Single-residue changes in a nanobody designed against a Variovorax DUF2384 protein

Target, a DUF2384 domain-containing protein from Variovorax: MDQAPTQRPLHDPAGQGTADHRRLAQQLCDVVDGREILSPAKFIEMVGMDLDSFASNAHVHRSTVIRAPGAESIQSHIRTSLQVLAAVTTVSGGALKSAVFWYRNEPLAPFNYKTAESLVAEGRAADVLNLLESYQAGFVG

Starting nanobody, numbered sequentially along the chain: QVQLVETGGGLVQPGGSLRLSCTASGFSVILFSMTWYRQAPGKQRELVAVIDGIVPSTNYTDSVRGRFTISRDNTKNMVYLQMNSLKPEDTAVYYCNVKSLDSWGQGTQVTVSS

Here is the predicted structure of the unmutated complex.
Amino acid sequence: MDQAPTQRPLHDPAGQGTADHRRLAQQLCDVVDGREILSPAKFIEMVGMDLDSFASNAHVHRSTVIRAPGAESIQSHIRTSLQVLAAVTTVSGGALKSAVFWYRNEPLAPFNYKTAESLVAEGRAADVLNLLESYQAGFVG
Amino acid sequence: QVQLVETGGGLVQPGGSLRLSCTASGFSVILFSMTWYRQAPGKQRELVAVIDGIVPSTNYTDSVRGRFTISRDNTKNMVYLQMNSLKPEDTAVYYCNVKSLDSWGQGTQVTVSS
Repeated sequence: MDQAPTQRPLHDPAGQGTADHRRLAQQLCDVVDGREILSPAKFIEMVGMDLDSFASNAHVHRSTVIRAPGAESIQSHIRTSLQVLAAVTTVSGGALKSAVFWYRNEPLAPFNYKTAESLVAEGRAADVLNLLESYQAGFVG
Repeated sequence: QVQLVETGGGLVQPGGSLRLSCTASGFSVILFSMTWYRQAPGKQRELVAVIDGIVPSTNYTDSVRGRFTISRDNTKNMVYLQMNSLKPEDTAVYYCNVKSLDSWGQGTQVTVSS
């Protein structure tokens, strides 16, 4: 039984990113007021960040994260972040810990040594996905 | 567990060549920028070459540009330093490093001498 939503990541040419995305999304699921959401608390724990950093990256006040975790701005930020995390997890052979560390810490030379986390926070997740896709597809080199 | 092991050092005459290898475990070399450093006796450790993660653009310190080449083999999870036209001033212990993970190998000795 496949109930895939219409908002799945655009970059999934081999199907491996779909499996990693689904697995990570399942880890983040919570039910709030009878609705399934992607939990900010679970995302924070998965990535090893803190609430203030999450709120800053999502461009919301920390109280919004607490009071309204299902808000579209928060949900959209988690979905976009998850696209990148799933893609880099696929490149790393399924090693989530290494992928998370890369996401937060690896300076990306093509983007003035900004991290993937920083690029996602400034609305440039597509640039990171294009970078990962070009390598995964073998266009580099 | 992140580990880096350098091999390929040795004694070589001026003008000769060596290829250093760095075997990485616990992470993928395609994701992280990898760096070769060197340290001569009584000197500070200095950067030699960098290969960026994902898209493997390279950069070199001026004293080795045109003589040294950094590369990687993603299937073996290895990084290389091809050293050509070696000079006595290239004599040093060479270290492989992954800066983001703050991880270093034990180093391999390169000696360029007549």

All structures and effects on binding described here were computed, and none was measured in an experiment.

(1) The change p.Phe32Lys, in CDR1, made predicted binding much weaker. In the starting design, Phe32 lay against the target's Phe101, Trp102 and Glu106, whereas the lysine variant could not be placed reliably on the target. A flexible, charged chain was probably a poor substitute for a ring beside two aromatic residues, even with a glutamate nearby.

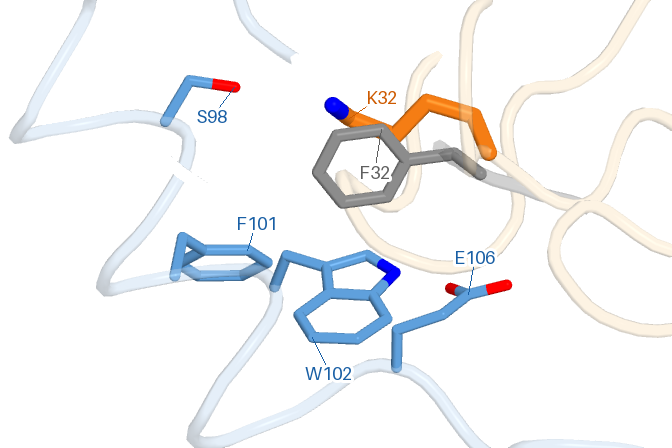
Close-up of p.Phe32Lys laid onto the earlier design's pose, with the old side chain in gray, the new one in orange, and target residues Ser98, Phe101, Trp102 and Glu106 in blue. These views use one predicted model apiece and draw its polar contacts as dashes; the text goes by what most predictions agree on, which may be fewer bonds.

(2) With p.Phe32Leu, predicted binding was weaker. Leucine kept the position hydrophobic but removed the flat ring that had met the target's Phe101 and Trp102, and no dependable binding geometry emerged. Hydrophobicity alone appeared insufficient here, and the starting design remained the current lead.

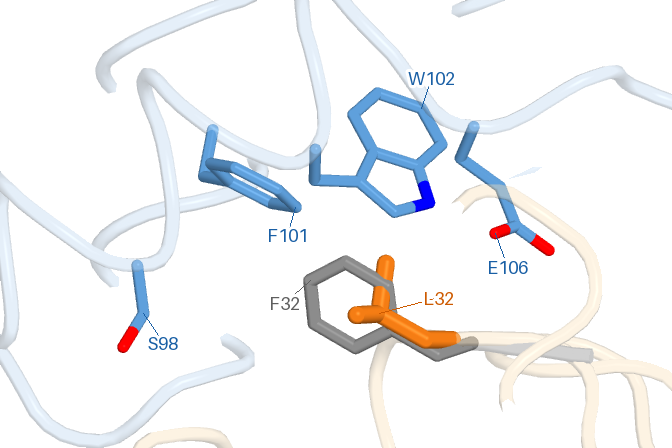
The change p.Phe32Leu beside target residues Ser98, Phe101, Trp102 and Glu106.

(3) Introducing p.Phe32Tyr gave stronger predicted binding, and this variant became the current lead. Tyr32 still rested on the target's Trp102 and Glu106, though no longer on Phe101. The binder's Leu31 also lost contact with target Val91, and its Ser33 lost a side-chain hydrogen bond to Glu106. Tyrosine preserved the ring and added a hydroxyl, but the contacts did not explain the gain.

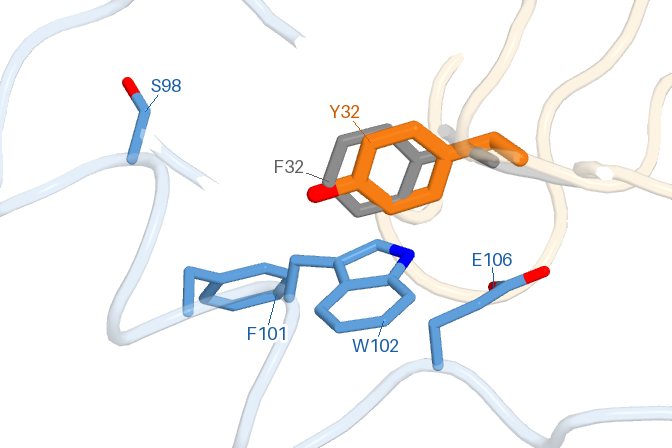
Target residues Ser98, Phe101, Trp102 and Glu106 around p.Phe32Tyr.

(4) In CDR2, p.Pro56Arg left predicted binding far weaker than that of the current lead. Pro56 had made no persistent contact with the target, yet the arginine variant had no well-defined position on it. Proline may have held the loop in a useful shape, or the long, charged replacement may have been hard to accommodate. The proline was retained.

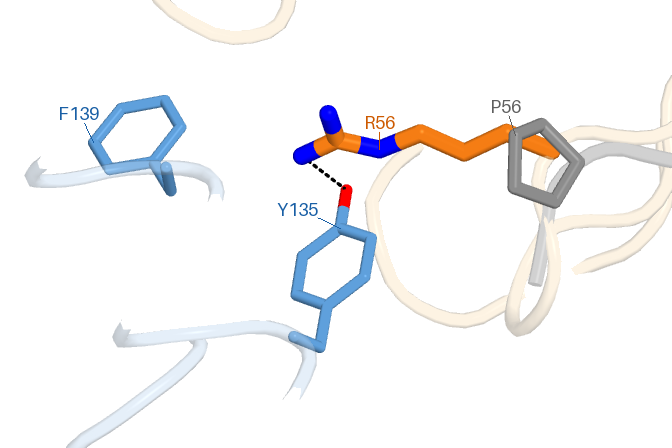
The change p.Pro56Arg shown with target residues Tyr135 and Phe139.

(5) The CDR3 change p.Ser100Thr made predicted binding much stronger and was carried forward. Ser100 had touched and hydrogen-bonded to Glu106, in a target loop. Thr100 did the same and also reached Phe101 and Asn105 on the adjoining target helix, while the binder's Ser33 regained its side-chain hydrogen bond to Glu106. The added methyl group probably improved the fit without sacrificing the hydroxyl that suited the carboxylate.

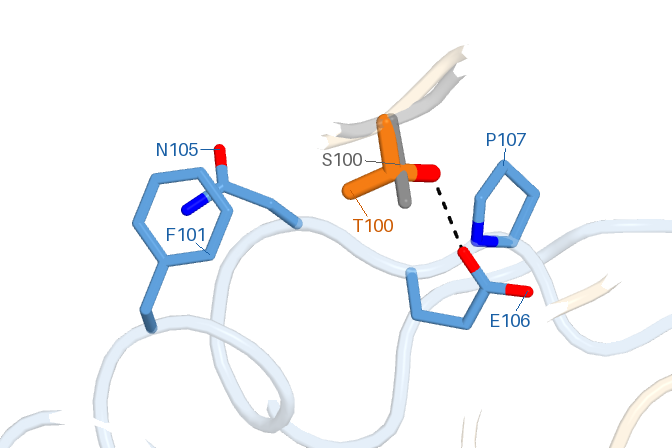
Close-up of p.Ser100Thr with target residues Phe101, Asn105, Glu106 and Pro107.

(6) After p.Gly53Ala, in CDR2, predicted binding was stronger. Gly53 had lacked any lasting contact with the target, whereas Ala53 sat against Glu106. The binder's Val55 also came into contact with target Pro110, although the Ser33 side chain again lost its hydrogen bond to Glu106. A methyl group may have filled a small gap or restrained the flexible loop. This variant, carrying Tyr32, Ala53 and Thr100, became the current lead.

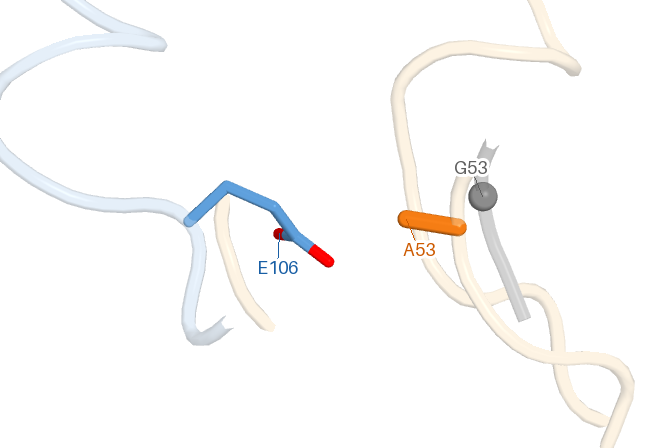
The change p.Gly53Ala next to target Glu106.

(7) The change p.Ser28His, in CDR1, left predicted binding essentially unchanged. Ser28 had only grazed the target's Val91 and Ser92. The larger histidine lay against Ser92 and formed a hydrogen bond to its backbone, but these additions brought no evident benefit, perhaps because they were at the rim of the interface. The change was not adopted.

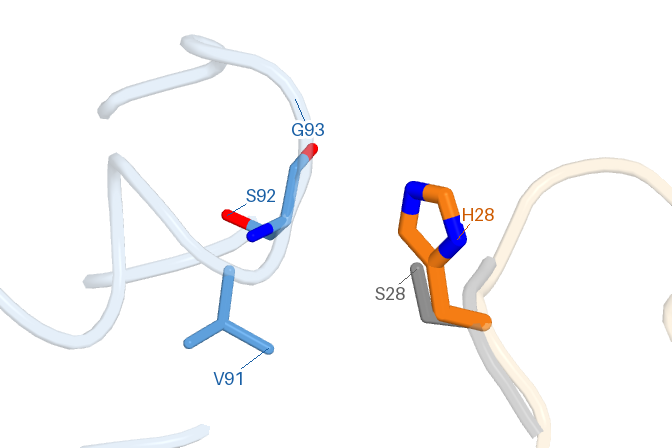
Target residues Val91, Ser92 and Gly93 near p.Ser28His.

(8) With p.Thr100Lys, predicted binding became far weaker. Thr100 had fitted against the target's Phe101, Asn105 and Glu106 and hydrogen-bonded to the last of these, but the lysine variant yielded no trustworthy model of the complex. Although lysine can pair with glutamate, it was probably too long for a site that suited a short hydroxyl-bearing residue.

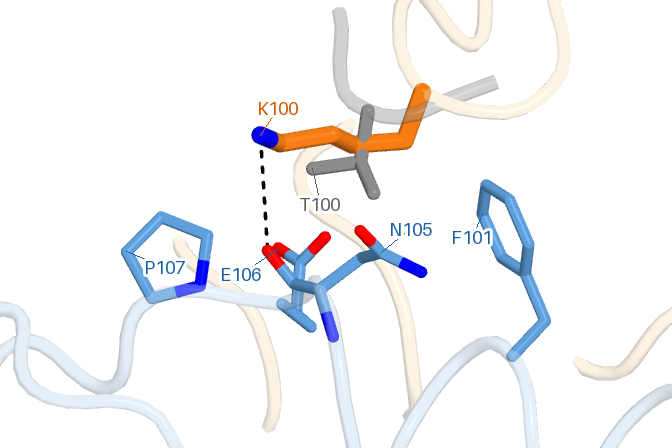
The change p.Thr100Lys among target residues Phe101, Asn105, Glu106 and Pro107.

(9) Introducing p.Tyr32Asp resulted in much weaker predicted binding. Tyr32 had lain against the target's Trp102 and Glu106, and with aspartate in its place the binder's position became uncertain. The change removed the aromatic surface and put a negative charge near Glu106, either of which could have been costly.

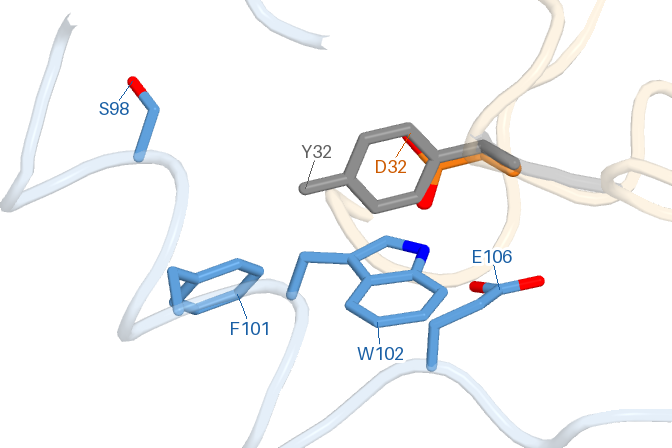
Close-up of p.Tyr32Asp superimposed on the earlier design's pose, with target residues Ser98, Phe101, Trp102 and Glu106.

(10) The CDR1 change p.Leu31Tyr made predicted binding considerably weaker. In the current lead, Leu31 nestled among the target's Val91, Ser92 and Trp102, and its backbone formed a hydrogen bond to Trp102. The tyrosine variant could not be modelled convincingly on the target, suggesting that a large, rigid ring did not fit between these helical residues.

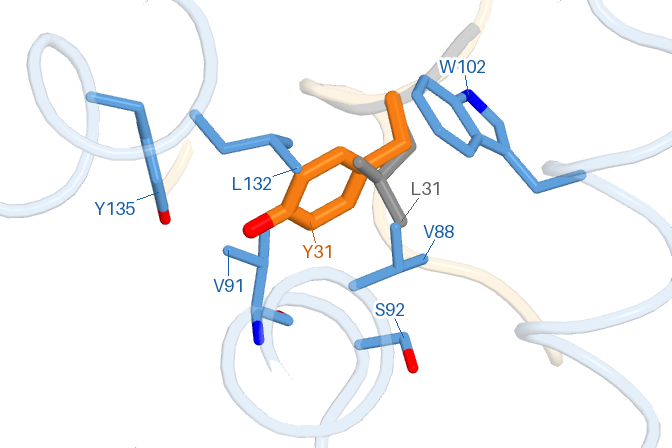
The change p.Leu31Tyr overlaid on the earlier design's pose, with target residues Val88, Val91, Ser92, Trp102, Leu132 and Tyr135.

(11) With p.Leu31Ile, predicted binding stayed about the same. Isoleucine kept the contacts with target Ser92 and Trp102 and the backbone hydrogen bond to Trp102. It lost Val91, while the binder's framework residue Asn74 gained a hydrogen bond to target Tyr135. The site seemed to accept either branched aliphatic side chain of this size, and the current lead kept Leu31.

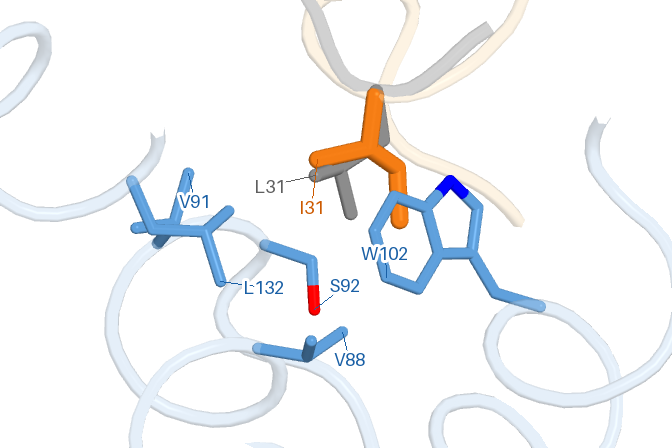
Target residues Val88, Val91, Ser92, Trp102 and Leu132 around p.Leu31Ile.

(12) The change p.Tyr32Val produced far weaker predicted binding. Where tyrosine had spanned the target's Trp102 and Glu106, valine left the complex without a reliable arrangement. Valine carries no charge, so the likelier cause was a short, branched side chain unable to cover the surface that the ring had occupied.

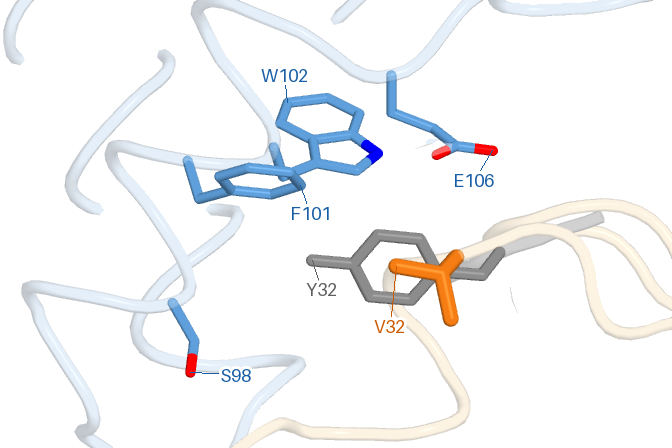
Close-up of p.Tyr32Val with target residues Ser98, Phe101, Trp102 and Glu106.

(13) After p.Leu31His, predicted binding was much weaker. Leucine's contacts with the target's Val91, Ser92 and Trp102 gave way to a model too uncertain to interpret. Histidine is smaller than tyrosine but still planar, and it is more polar than leucine, so both shape and chemistry may have been ill suited to this largely nonpolar site.

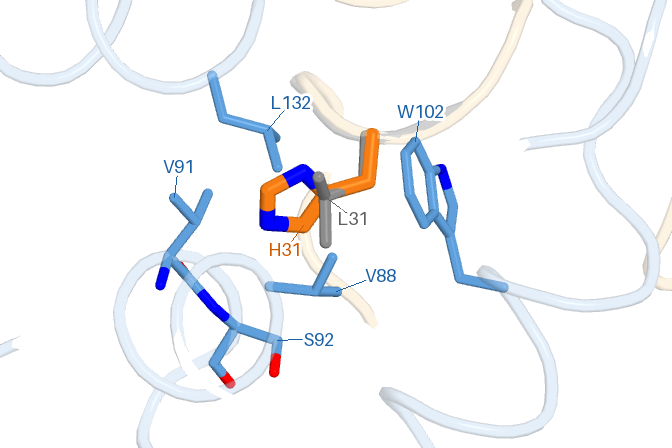
The change p.Leu31His placed on the earlier design's pose, with target residues Val88, Val91, Ser92, Trp102 and Leu132.

(14) Introducing p.Leu31Phe made predicted binding far weaker as well. Phenylalanine is nonpolar like leucine, yet this variant also lacked a credible placement on the target. Taken with the tyrosine, histidine and isoleucine results, this pointed to size and shape, more than polarity, as the constraint beside target Val91, Ser92 and Trp102.

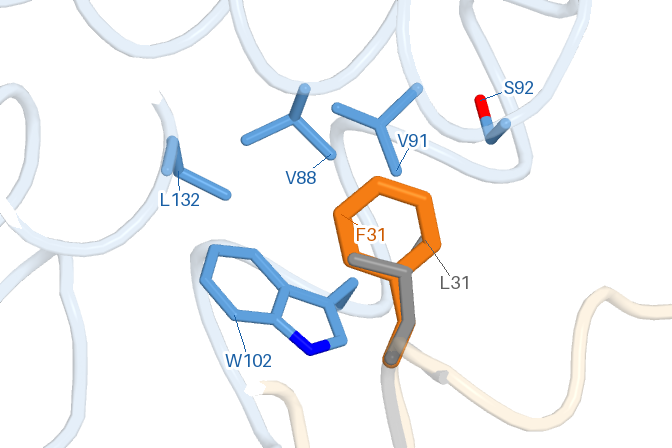
Close-up of p.Leu31Phe laid onto the earlier design's pose, with target residues Val88, Val91, Ser92, Trp102 and Leu132.

(15) The change p.Ile30Arg, in CDR1, had little effect on predicted binding. Ile30 had leaned on the target's Tyr135, whereas Arg30 touched Val91 instead, and the binder's Val55 and Pro56 moved into contact with Tyr135. These CDR2 contacts may have compensated for the one lost. Unlike lysine at position 32, a long, charged residue was tolerated here, but the current lead kept Ile30.

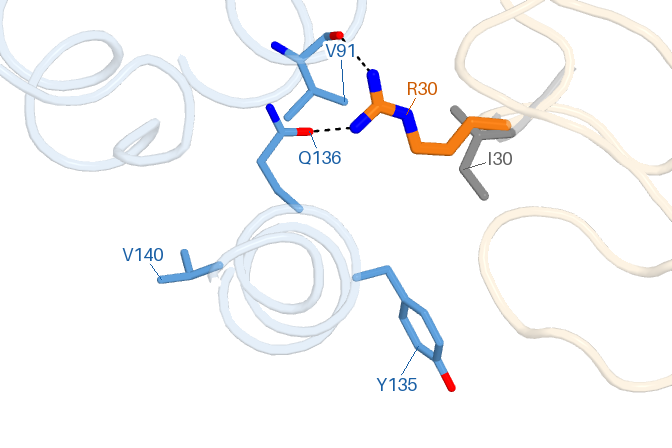
The change p.Ile30Arg shown with target residues Val91, Tyr135, Gln136 and Val140.

(16) With p.Tyr32Leu, predicted binding was weaker. Leu32 touched the target's Phe101 and Glu106 but not Trp102, and the surrounding interface shifted. The binder's Leu31 exchanged target Val91 for Ser98, its Ile54 reached Leu132, and its Asn74 hydrogen-bonded to Tyr135. Meanwhile, binder Asp52 and Val55 parted from Ala109 and Pro110 in the target loop. As in variant 2, leucine appeared unable to stand in for an aromatic ring.

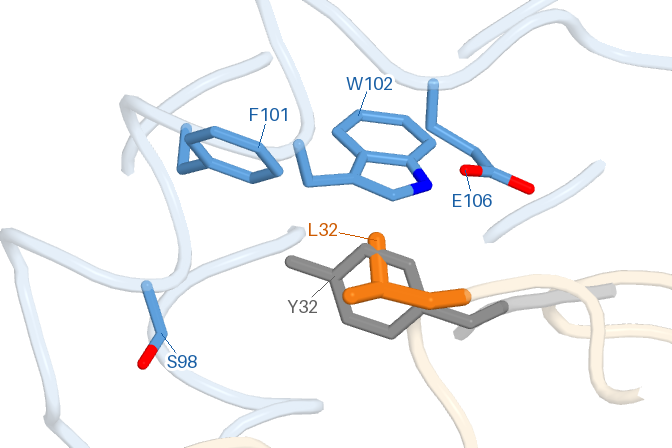
Target residues Ser98, Phe101, Trp102 and Glu106 beside p.Tyr32Leu.

(17) The change p.Thr100Ile led to much weaker predicted binding. Isoleucine still met the target's Phe101 and Asn105 but lost both the packing and the hydrogen bond with Glu106. Because isoleucine shares threonine's branching but has no hydroxyl, the result suggested that the polar link to Glu106 was central to this position, although the extra bulk may also have contributed.

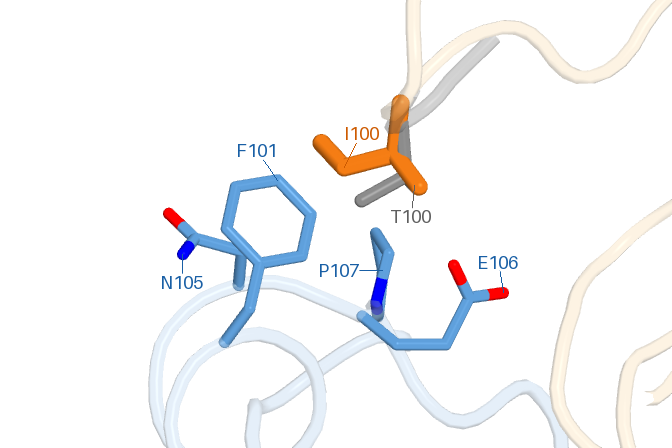
Close-up of p.Thr100Ile with target residues Phe101, Asn105, Glu106 and Pro107.

(18) After p.Tyr32Phe, which restored the starting residue, predicted binding was weaker. Phe32 lay against the same target residues as Tyr32, namely Trp102 and Glu106. The result agreed with variant 3 in favoring the hydroxyl, but no hydrogen bond from that group was identified, and the contacts left its advantage unexplained. Tyr32 was retained.

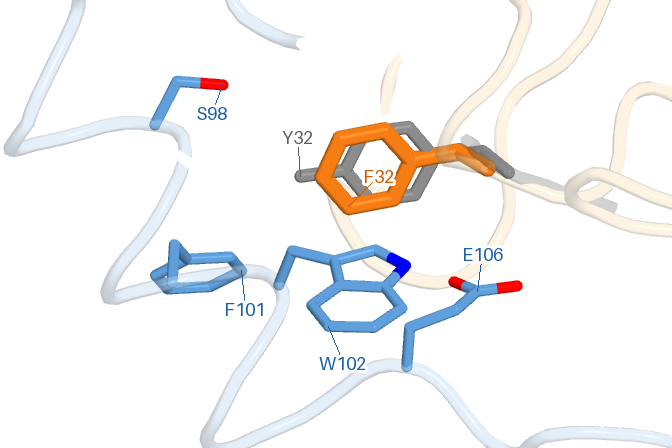
The change p.Tyr32Phe among target residues Ser98, Phe101, Trp102 and Glu106.

The best design overall was variant 6, which combined p.Phe32Tyr, p.Gly53Ala and p.Ser100Thr. Its interface was modelled with confidence, and its predicted binding was far stronger than that of the starting nanobody.

Final sequence: QVQLVETGGGLVQPGGSLRLSCTASGFSVILYSMTWYRQAPGKQRELVAVIDAIVPSTNYTDSVRGRFTISRDNTKNMVYLQMNSLKPEDTAVYYCNVKTLDSWGQGTQVTVSS

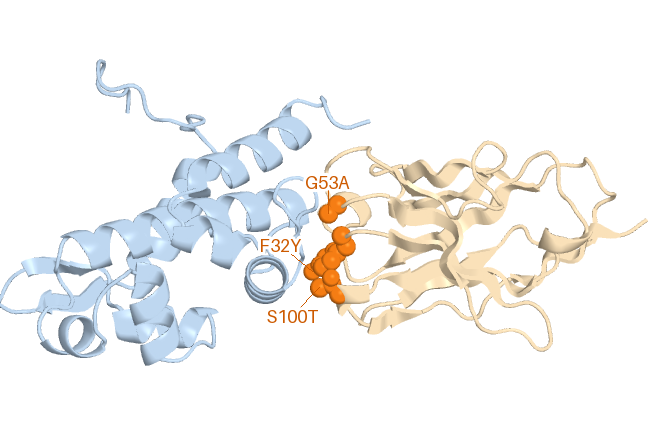
The whole final complex, with the target in pale blue, the binder in pale orange, and side chains that differ from the start as orange spheres.

Taken together, the predictions favored a binder that covered the target's helical Phe101 and Trp102 while closely surrounding Glu106 in the following loop. In CDR1, position 31 called for a branched aliphatic residue, leucine or isoleucine, beside target Ser92 and Trp102, with a backbone hydrogen bond to the tryptophan. Position 32 called for an aromatic ring against Trp102 and Glu106, with tyrosine preferred to phenylalanine. In CDR3, position 100 was best served by threonine, which combined a hydrogen bond to Glu106 with packing against Phe101 and Asn105. In CDR2, alanine was preferred to glycine at position 53, also next to Glu106.

Other binder residues supported this core, though their preferences went untested: the Ser33 backbone hydrogen-bonded to Glu106, Ile54 lay against Trp102 and Leu131, Leu101 met target Phe101, and Asp52 and Val55 touched Ala109 and Pro110. Binder positions 28 and 30 each accepted a larger polar residue without predicted gain. The predictions argued against rings at position 31, charged or aliphatic residues at position 32, lysine or isoleucine at position 100, and arginine in place of Pro56. Near the target's Glu106, they favored a close fit and a short hydrogen-bond donor over an added positive charge.